# Fitting a minibinder to a Flavobacteriaceae acetyltransferase

A site that mixes charged side chains, greasy patches and glycine-rich loops poses an awkward chemical problem. A binder must cover the nonpolar surface while replacing the hydrogen bonds that nearby polar groups would otherwise make with water. Here that site belonged to a GCN5-related N-acetyltransferase from Flavobacteriaceae, possibly one domain of the full protein. All structures and binding outcomes below were computed, and none was measured in an experiment.

Target sequence: MSVKFSTDKSKLDLDKIQQYISNESYWGEGRTLEEVKITIDNSFCFGLYTENGAQIAFSRVVTDHILFAYLMDVIVFTEFQGKGYGKQLVEYIMTNELLKKVKTIALKTKDAHSLYERYGFKKVGDSEFWMSIDKIKL

Starting binder, 78 residues: SIEEIEEKLRDLSKDFNSVKNGYALGGDATPEEKEGIYQRAAASLAEFEKVLKENPGVSDDFKKKFARKKELLERMKQ

Folding the sequences together gives this model.
Amino acid sequence: MSVKFSTDKSKLDLDKIQQYISNESYWGEGRTLEEVKITIDNSFCFGLYTENGAQIAFSRVVTDHILFAYLMDVIVFTEFQGKGYGKQLVEYIMTNELLKKVKTIALKTKDAHSLYERYGFKKVGDSEFWMSIDKIKL
Amino acid sequence: SIEEIEEKLRDLSKDFNSVKNGYALGGDATPEEKEGIYQRAAASLAEFEKVLKENPGVSDDFKKKFARKKELLERMKQ
């Protein structure tokens, strides 16, 4: 069945996104609907949909459009998992005009390295340039 | 303590969710890679169940989490 890509935030299933992030992700336990709305309001959002409008997948990018973009909250909803939709969504993001000028595109992942390496992502390793404070309990 | 045990259960829940995320985003993994992901998820869930059975005093929310994860593990075979 064909799928539809969209960056239209009005199509986002906010409750489904929140429930998945809070209950099924390894990175977002306890995230509230209010917090999800704040993150969506401050991000460029990508969705994948069935022909009937059901949301298959979601992601968001935080960016200044020129120097830096951070890819976050990459989700394939449970009923659509294991069917290649994650790859389709990431490809849609990585070929999007939003990222064309951006000098640095970054993300964090625990178990999906091979997916992102296909698009040129590399582990930062012992970088002397990257510093962070992480307040999220791993 | 109950607090320490519940923290351990949350960590195990995150481990399961992380392994499942690899499955969720994958789609062109070989049958061997998919089986490996399944076995890692199953092992994480088995440890979660063991801790839960040994500590009946933890919040009932962990029983609900276990039931949901068991359902999700079975879907990974489909």

The binder met the target mainly through helix 1, with help from the following loop and helix 3. Each candidate was built on the best design so far, the baseline, and compared with it.

## 1. N21E

Binder N21, in helix 1, rested against target Y26. Replacing it with glutamate made no real difference to the prediction, and the baseline stood. The longer side chain reached target W27 as well as Y26, but the extra contact may have been offset by the cost of placing a charge beside aromatic rings.

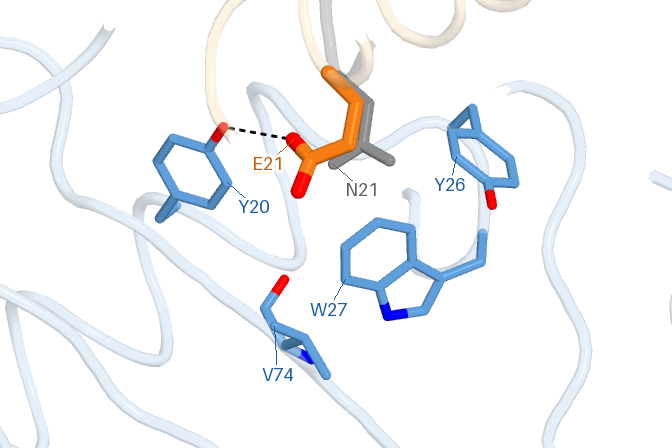
N21E near target Y26, W27 and V74, with the old side chain in gray, the new one in orange and target residues in blue. In every panel, a dashed line is a polar contact in that particular model; the discussion ignores those that don't recur across predictions.

## 2. A24L/L25M

In binder helix 1, A24 lay against target Q81, while L25 contacted the hydrophobic V74 and L115 of the target. The calculation disfavored the pair, and it was dropped. No reliable bound arrangement emerged. Leucine may have crowded the alanine's space, or flexible methionine may have fitted the hydrophobic patch poorly.

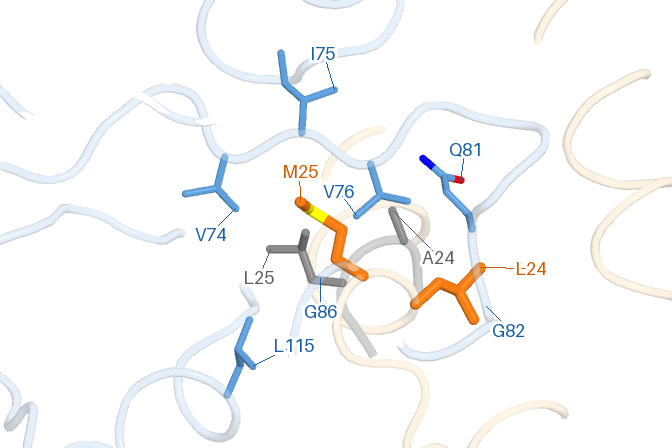
A24L/L25M with target V74, V76, Q81, G82 and L115.

## 3. G26S

G26, in the binder loop after helix 1, only grazed target G82 and G84. Serine brought a predicted gain and entered the baseline. The contacts did not explain why: S26 had no consistent partner, and binder L25 lost touch with target V74. One possibility is that serine, being less flexible than glycine, helped set the loop's shape.

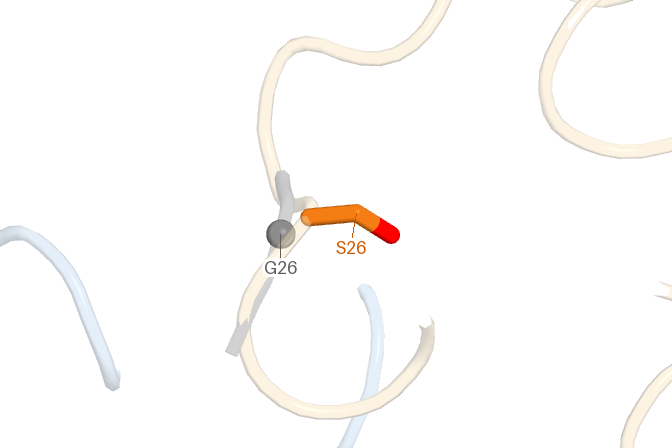
G26S, with no target residue near enough to be drawn.

## 4. D15E

Binder D15 formed a salt bridge from helix 1 to target K110. With glutamate there, the design was about as likely to bind, by the model, and aspartate stayed. E15 made no lasting target contact, which suggests that this bridge contributed little.

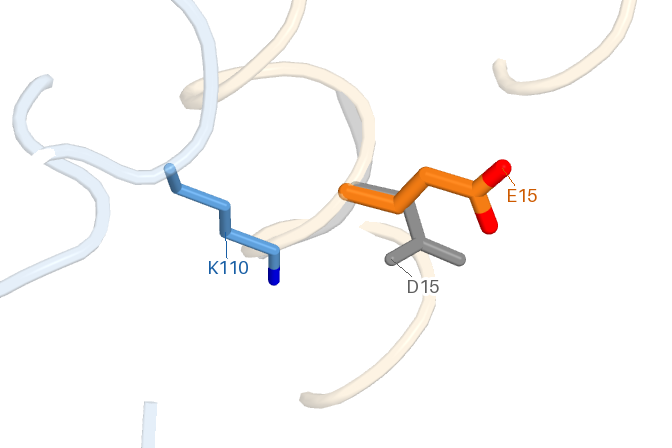
D15E beside target K110.

## 5. L72K

L72, in binder helix 3, leaned on target E24. The mutation to lysine was a predicted loss and was discarded. K72 kept the contact and even added a salt bridge to E24. That bridge may not have repaid the cost of stripping water from the charges, or leucine may have better supported the binder's own fold.

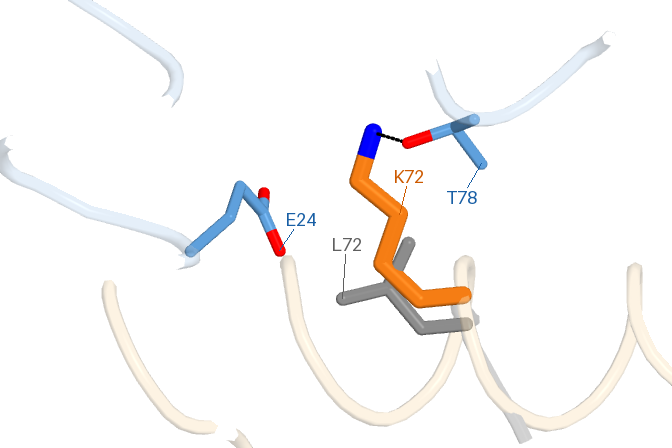
L72K with target E24 and T78.

## 6. N21D

In the current baseline, N21 of binder helix 1 touched target Y26 and hydrogen-bonded to target D111. The calculation was indifferent to aspartate, so asparagine remained. D21 kept the Y26 contact but lost the hydrogen bond. As with glutamate earlier, the position seemed to tolerate an acid without profiting from it.

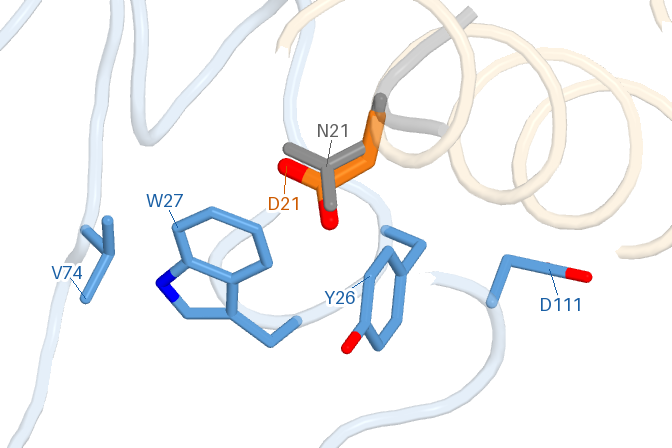
N21D among target Y26, W27, V74 and D111.

## 7. N17R

From helix 1, binder N17 lay across target E24, S25 and Y26 and hydrogen-bonded to the S25 backbone. Arginine made the design less likely to bind, by the model, and was not kept. Yet R17 preserved those contacts and added a salt bridge to target E29, while binder K14 reached target L138. The contacts left the loss unexplained, though immobilizing a long, charged side chain can be costly.

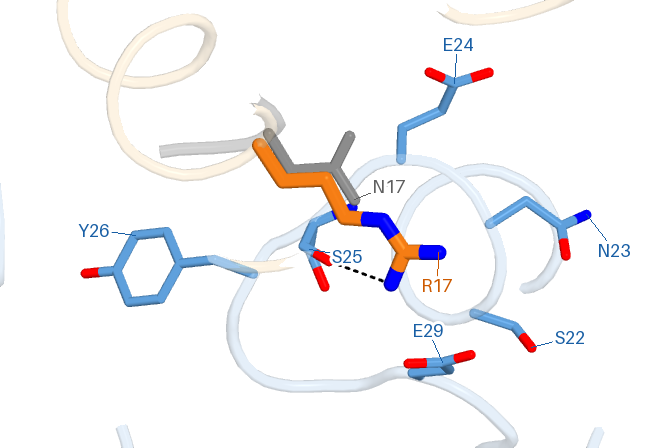
N17R with target E24, S25, Y26 and E29.

## 8. Y23W

Binder Y23, in helix 1, covered target Q81 and G82. Tryptophan left the prediction essentially level and was not adopted. It covered the same residues, while binder K20 gained a hydrogen bond to target Y20, binder A24 gained a backbone hydrogen bond to target G82, and binder L25 regained target V74. Either ring apparently suited this surface.

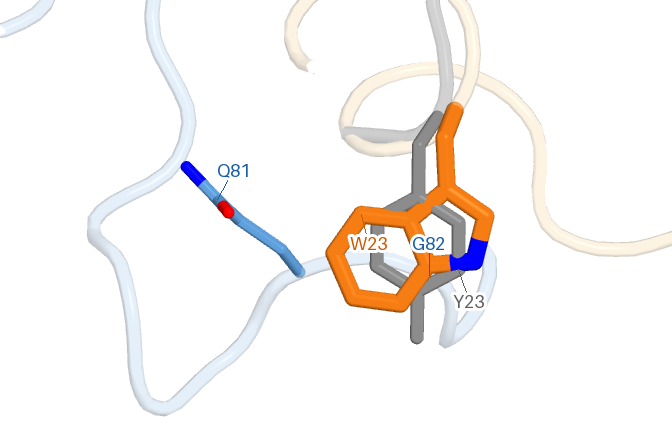
Y23W against target Q81 and G82.

## 9. K20Y

K20, in binder helix 1, made a salt bridge with target E24 and a hydrogen bond with target Q81. Tyrosine was favored by the calculation and joined G26S in the baseline. It gave up the bridge but both hydrogen-bonded to Q81 and lay against it. Nearby, binder A24 formed a backbone hydrogen bond with target G82, and binder L25 picked up target V74 and I75. A rigid ring with a polar tip probably suited the glutamine better than a mobile lysine did.

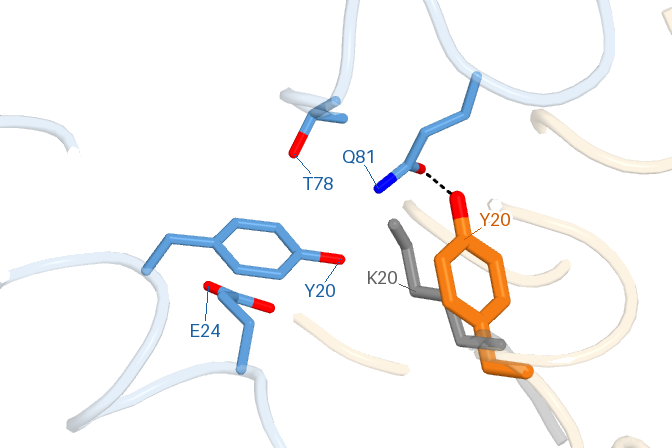
K20Y with target Y20, E24, T78 and Q81.

## 10. A24L/K65R

Binder A24 in helix 1 now sat against target Q81, its backbone hydrogen-bonded to target G82, while K65 in helix 3 only brushed target E29. The pair produced a large predicted loss and was rejected. The model could not place the binder with confidence. A24L had now appeared in both unfavorable pairs, hinting that this close backbone approach left little room for leucine, although it was never tried alone.

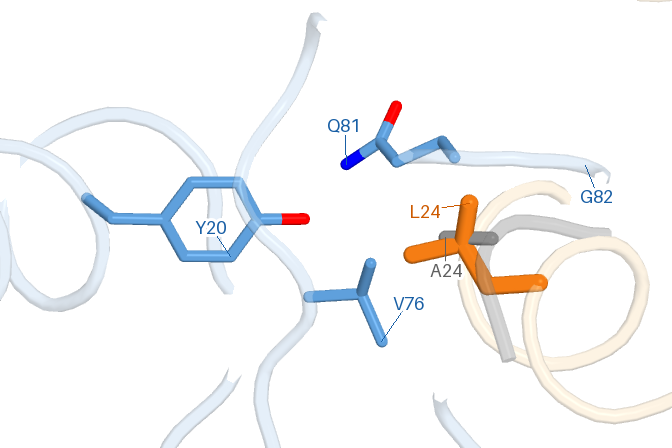
A24L with target Y20, V76, Q81 and G82.

## 11. N17L/G22I

Both positions lay in binder helix 1. N17 contacted target E24, S25 and Y26, with hydrogen bonds to the E24 and S25 backbone, while G22 hardly reached target D111. The double mutant was more likely to bind, by the model, and became the baseline.

L17 traded the hydrogen bonds for nonpolar contact with E24 and Y26, and I22 settled against D111. Binder K14 gained contact with target Y26, and binder S18 with target D111. Binder L25 added a backbone hydrogen bond to target G86 but lost target V76. More buried surface or a steadier helix without glycine could account for the gain, and neither mutation can be credited alone.

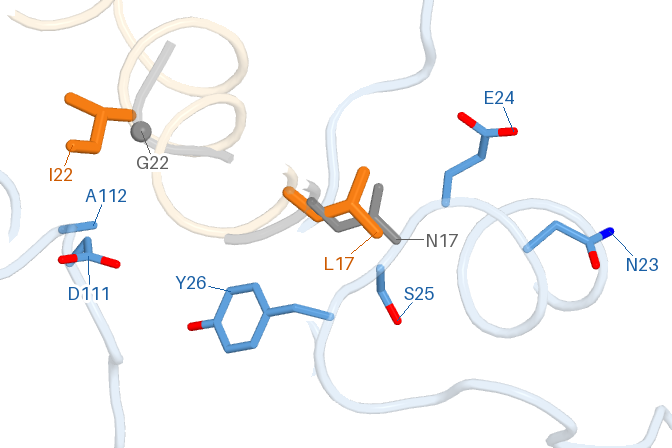
N17L/G22I with target E24, S25, Y26 and D111.

## 12. N21E/M76I

By now binder N21 in helix 1 only skimmed target Y26 and W27, and M76 in helix 3 had no stable target contact. The calculation favored the combination, and both mutations were carried forward. E21 lightly touched target Y26, W27, V74, T109 and A112, and I76 still had no regular partner. Binder L25 recovered target V76, while binder S26 left target K87.

These shifts offered no clear explanation. N21E alone had been neutral on the starting design, so the gain could have come from M76I, the combination or the changed surroundings.

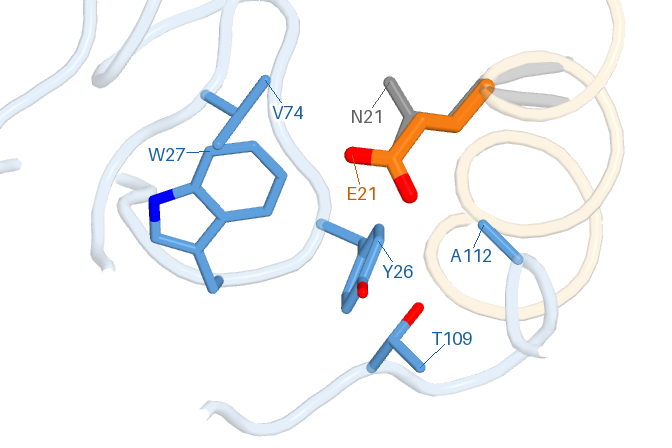
N21E with target Y26, W27, V74, T109 and A112.

## 13. Y23W/K77R

Binder Y23 in helix 1 still covered target Q81 and G82, whereas K77 in helix 3 made no persistent contact. There was neither a predicted gain nor a loss, and the baseline held. W23 took over the tyrosine's contacts and R77 found no partner, consistent with both being conservative swaps.

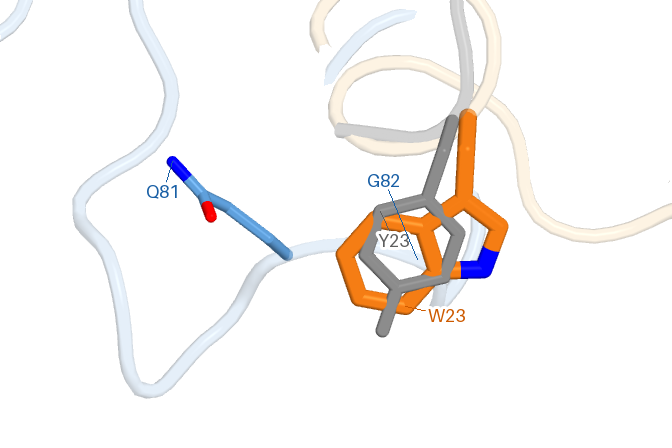
Y23W beside target Q81 and G82.

## 14. Y23W

This candidate changed only binder Y23, the helix 1 ring lying over target Q81 and G82. The predicted outcome was much the same as the baseline's, so tyrosine stayed. Tryptophan again kept those contacts, and binder S26 returned to target K87. The larger ring seemed to add little that tyrosine did not already supply.

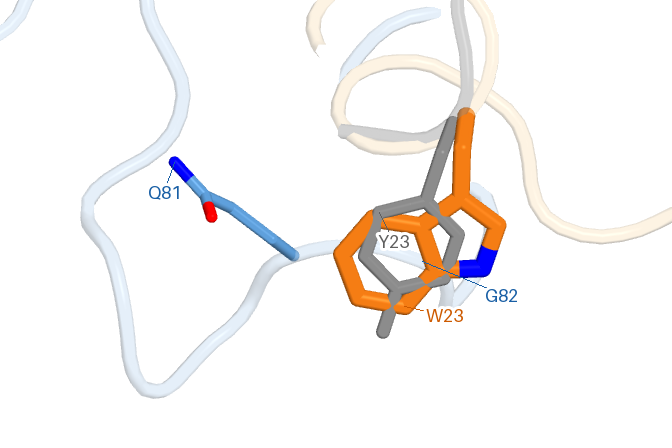
Y23W over target Q81 and G82.

## 15. G27Q/K65Y

Binder G27, in the loop, faintly contacted target G82, K83 and G84, and K65 in helix 3 now formed a salt bridge with target E29. The pair was strongly disfavored by the calculation and was set aside. No dependable complex was predicted. Glutamine may have crowded the target loop or blocked a turn that needs glycine, and tyrosine could not supply the charge for the bridge. Either change might have been responsible.

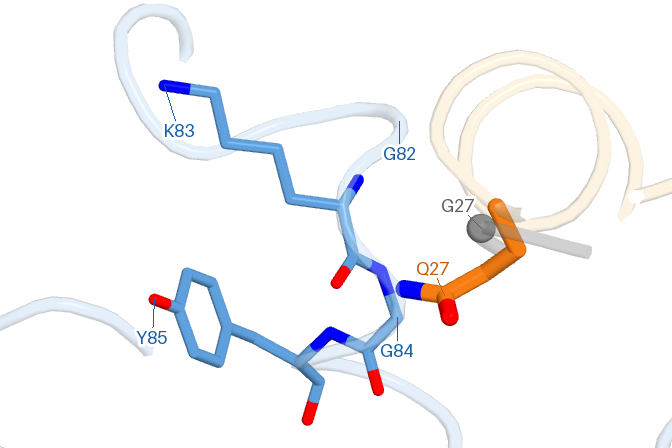
G27Q, with the variant laid onto the earlier design's pose, near target G82, K83, G84 and Y85.

## 16. G36E

G36, in binder helix 2, had no sustained contact with the target. Glutamate did not appreciably move the prediction and was left out. It found no partner either, and any benefit to the helix from replacing glycine went unseen.

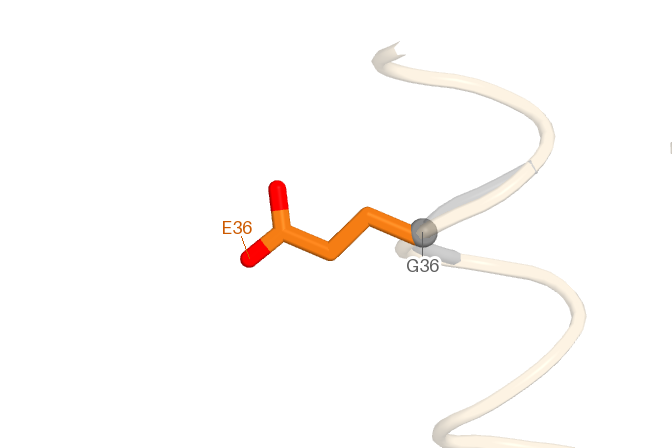
G36E, with no target residue close enough to show.

## 17. Y23Q

Glutamine replaced the helix 1 ring of binder Y23, which lay on target Q81 and G82. The design became far less likely to bind, by the model, and tyrosine was retained. Q23 merely grazed G82. The effect also spread: binder L25 lost its contact and backbone hydrogen bond with target G86, and binder S26 lost its backbone hydrogen bond to target K83. Since tryptophan was tolerated, a broad aromatic face here probably held the neighboring backbone against the target loop.

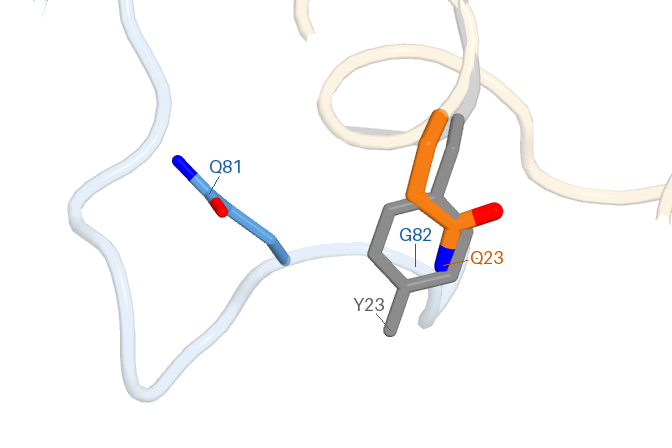
Y23Q with target Q81 and G82.

## 18. E54A

Binder E54, in helix 2, did not engage the target in any steady way. The calculation treated alanine as roughly equivalent, and the baseline was unchanged. A54 made no stable contact either, as expected of a position outside the interface.

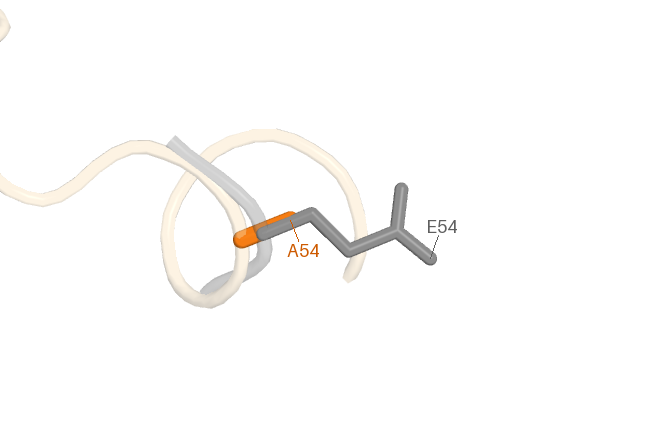
E54A, with no target residue within drawing range.

## What this target wants

The best design overall was candidate 12, carrying N17L/K20Y/N21E/G22I/G26S/M76I. It was far more likely to bind than the start, by the model, and its interface was predicted with confidence.

Final binder: SIEEIEEKLRDLSKDFLSVYEIYALSGDATPEEKEGIYQRAAASLAEFEKVLKENPGVSDDFKKKFARKKELLERIKQ

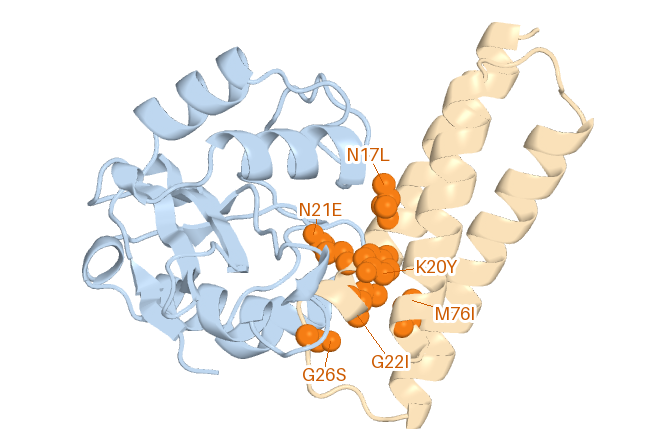
The whole final complex, with the target in pale blue, the binder in pale orange and the side chains that differ from the start as orange spheres.

The predictions favored an interface carried by the end of binder helix 1 and the following loop. They called for an aromatic ring at binder position 23, over target Q81 and G82, and preferred tyrosine to lysine at position 20, beside Q81. Binder L25 supplied hydrophobic contact with target V74, V76 and L115, while the backbone of binder residues 24 to 26 hydrogen-bonded to the target stretch from G82 to K87. Serine was favored over glycine at binder position 26. Aliphatic side chains at binder positions 17 and 22, facing target Y26 and D111 respectively, were favored as a pair, as were binder E21 and I76.

Salt bridges surrounded this core, joining binder D15, D28, R40, K65 and R68 to target K110, K87, D111, E29 and E24, respectively. Even so, the predictions argued against chasing more with arginine at binder position 17 or lysine at 72, and strongly against trading the ring at 23 for glutamine. Enlarging binder A24 or G27, or replacing L25 or K65, also looked risky, although those mutations were only tried in pairs. Above all, the predictions favored keeping an aromatic face and a closely fitted backbone against the target's glycine-rich loop.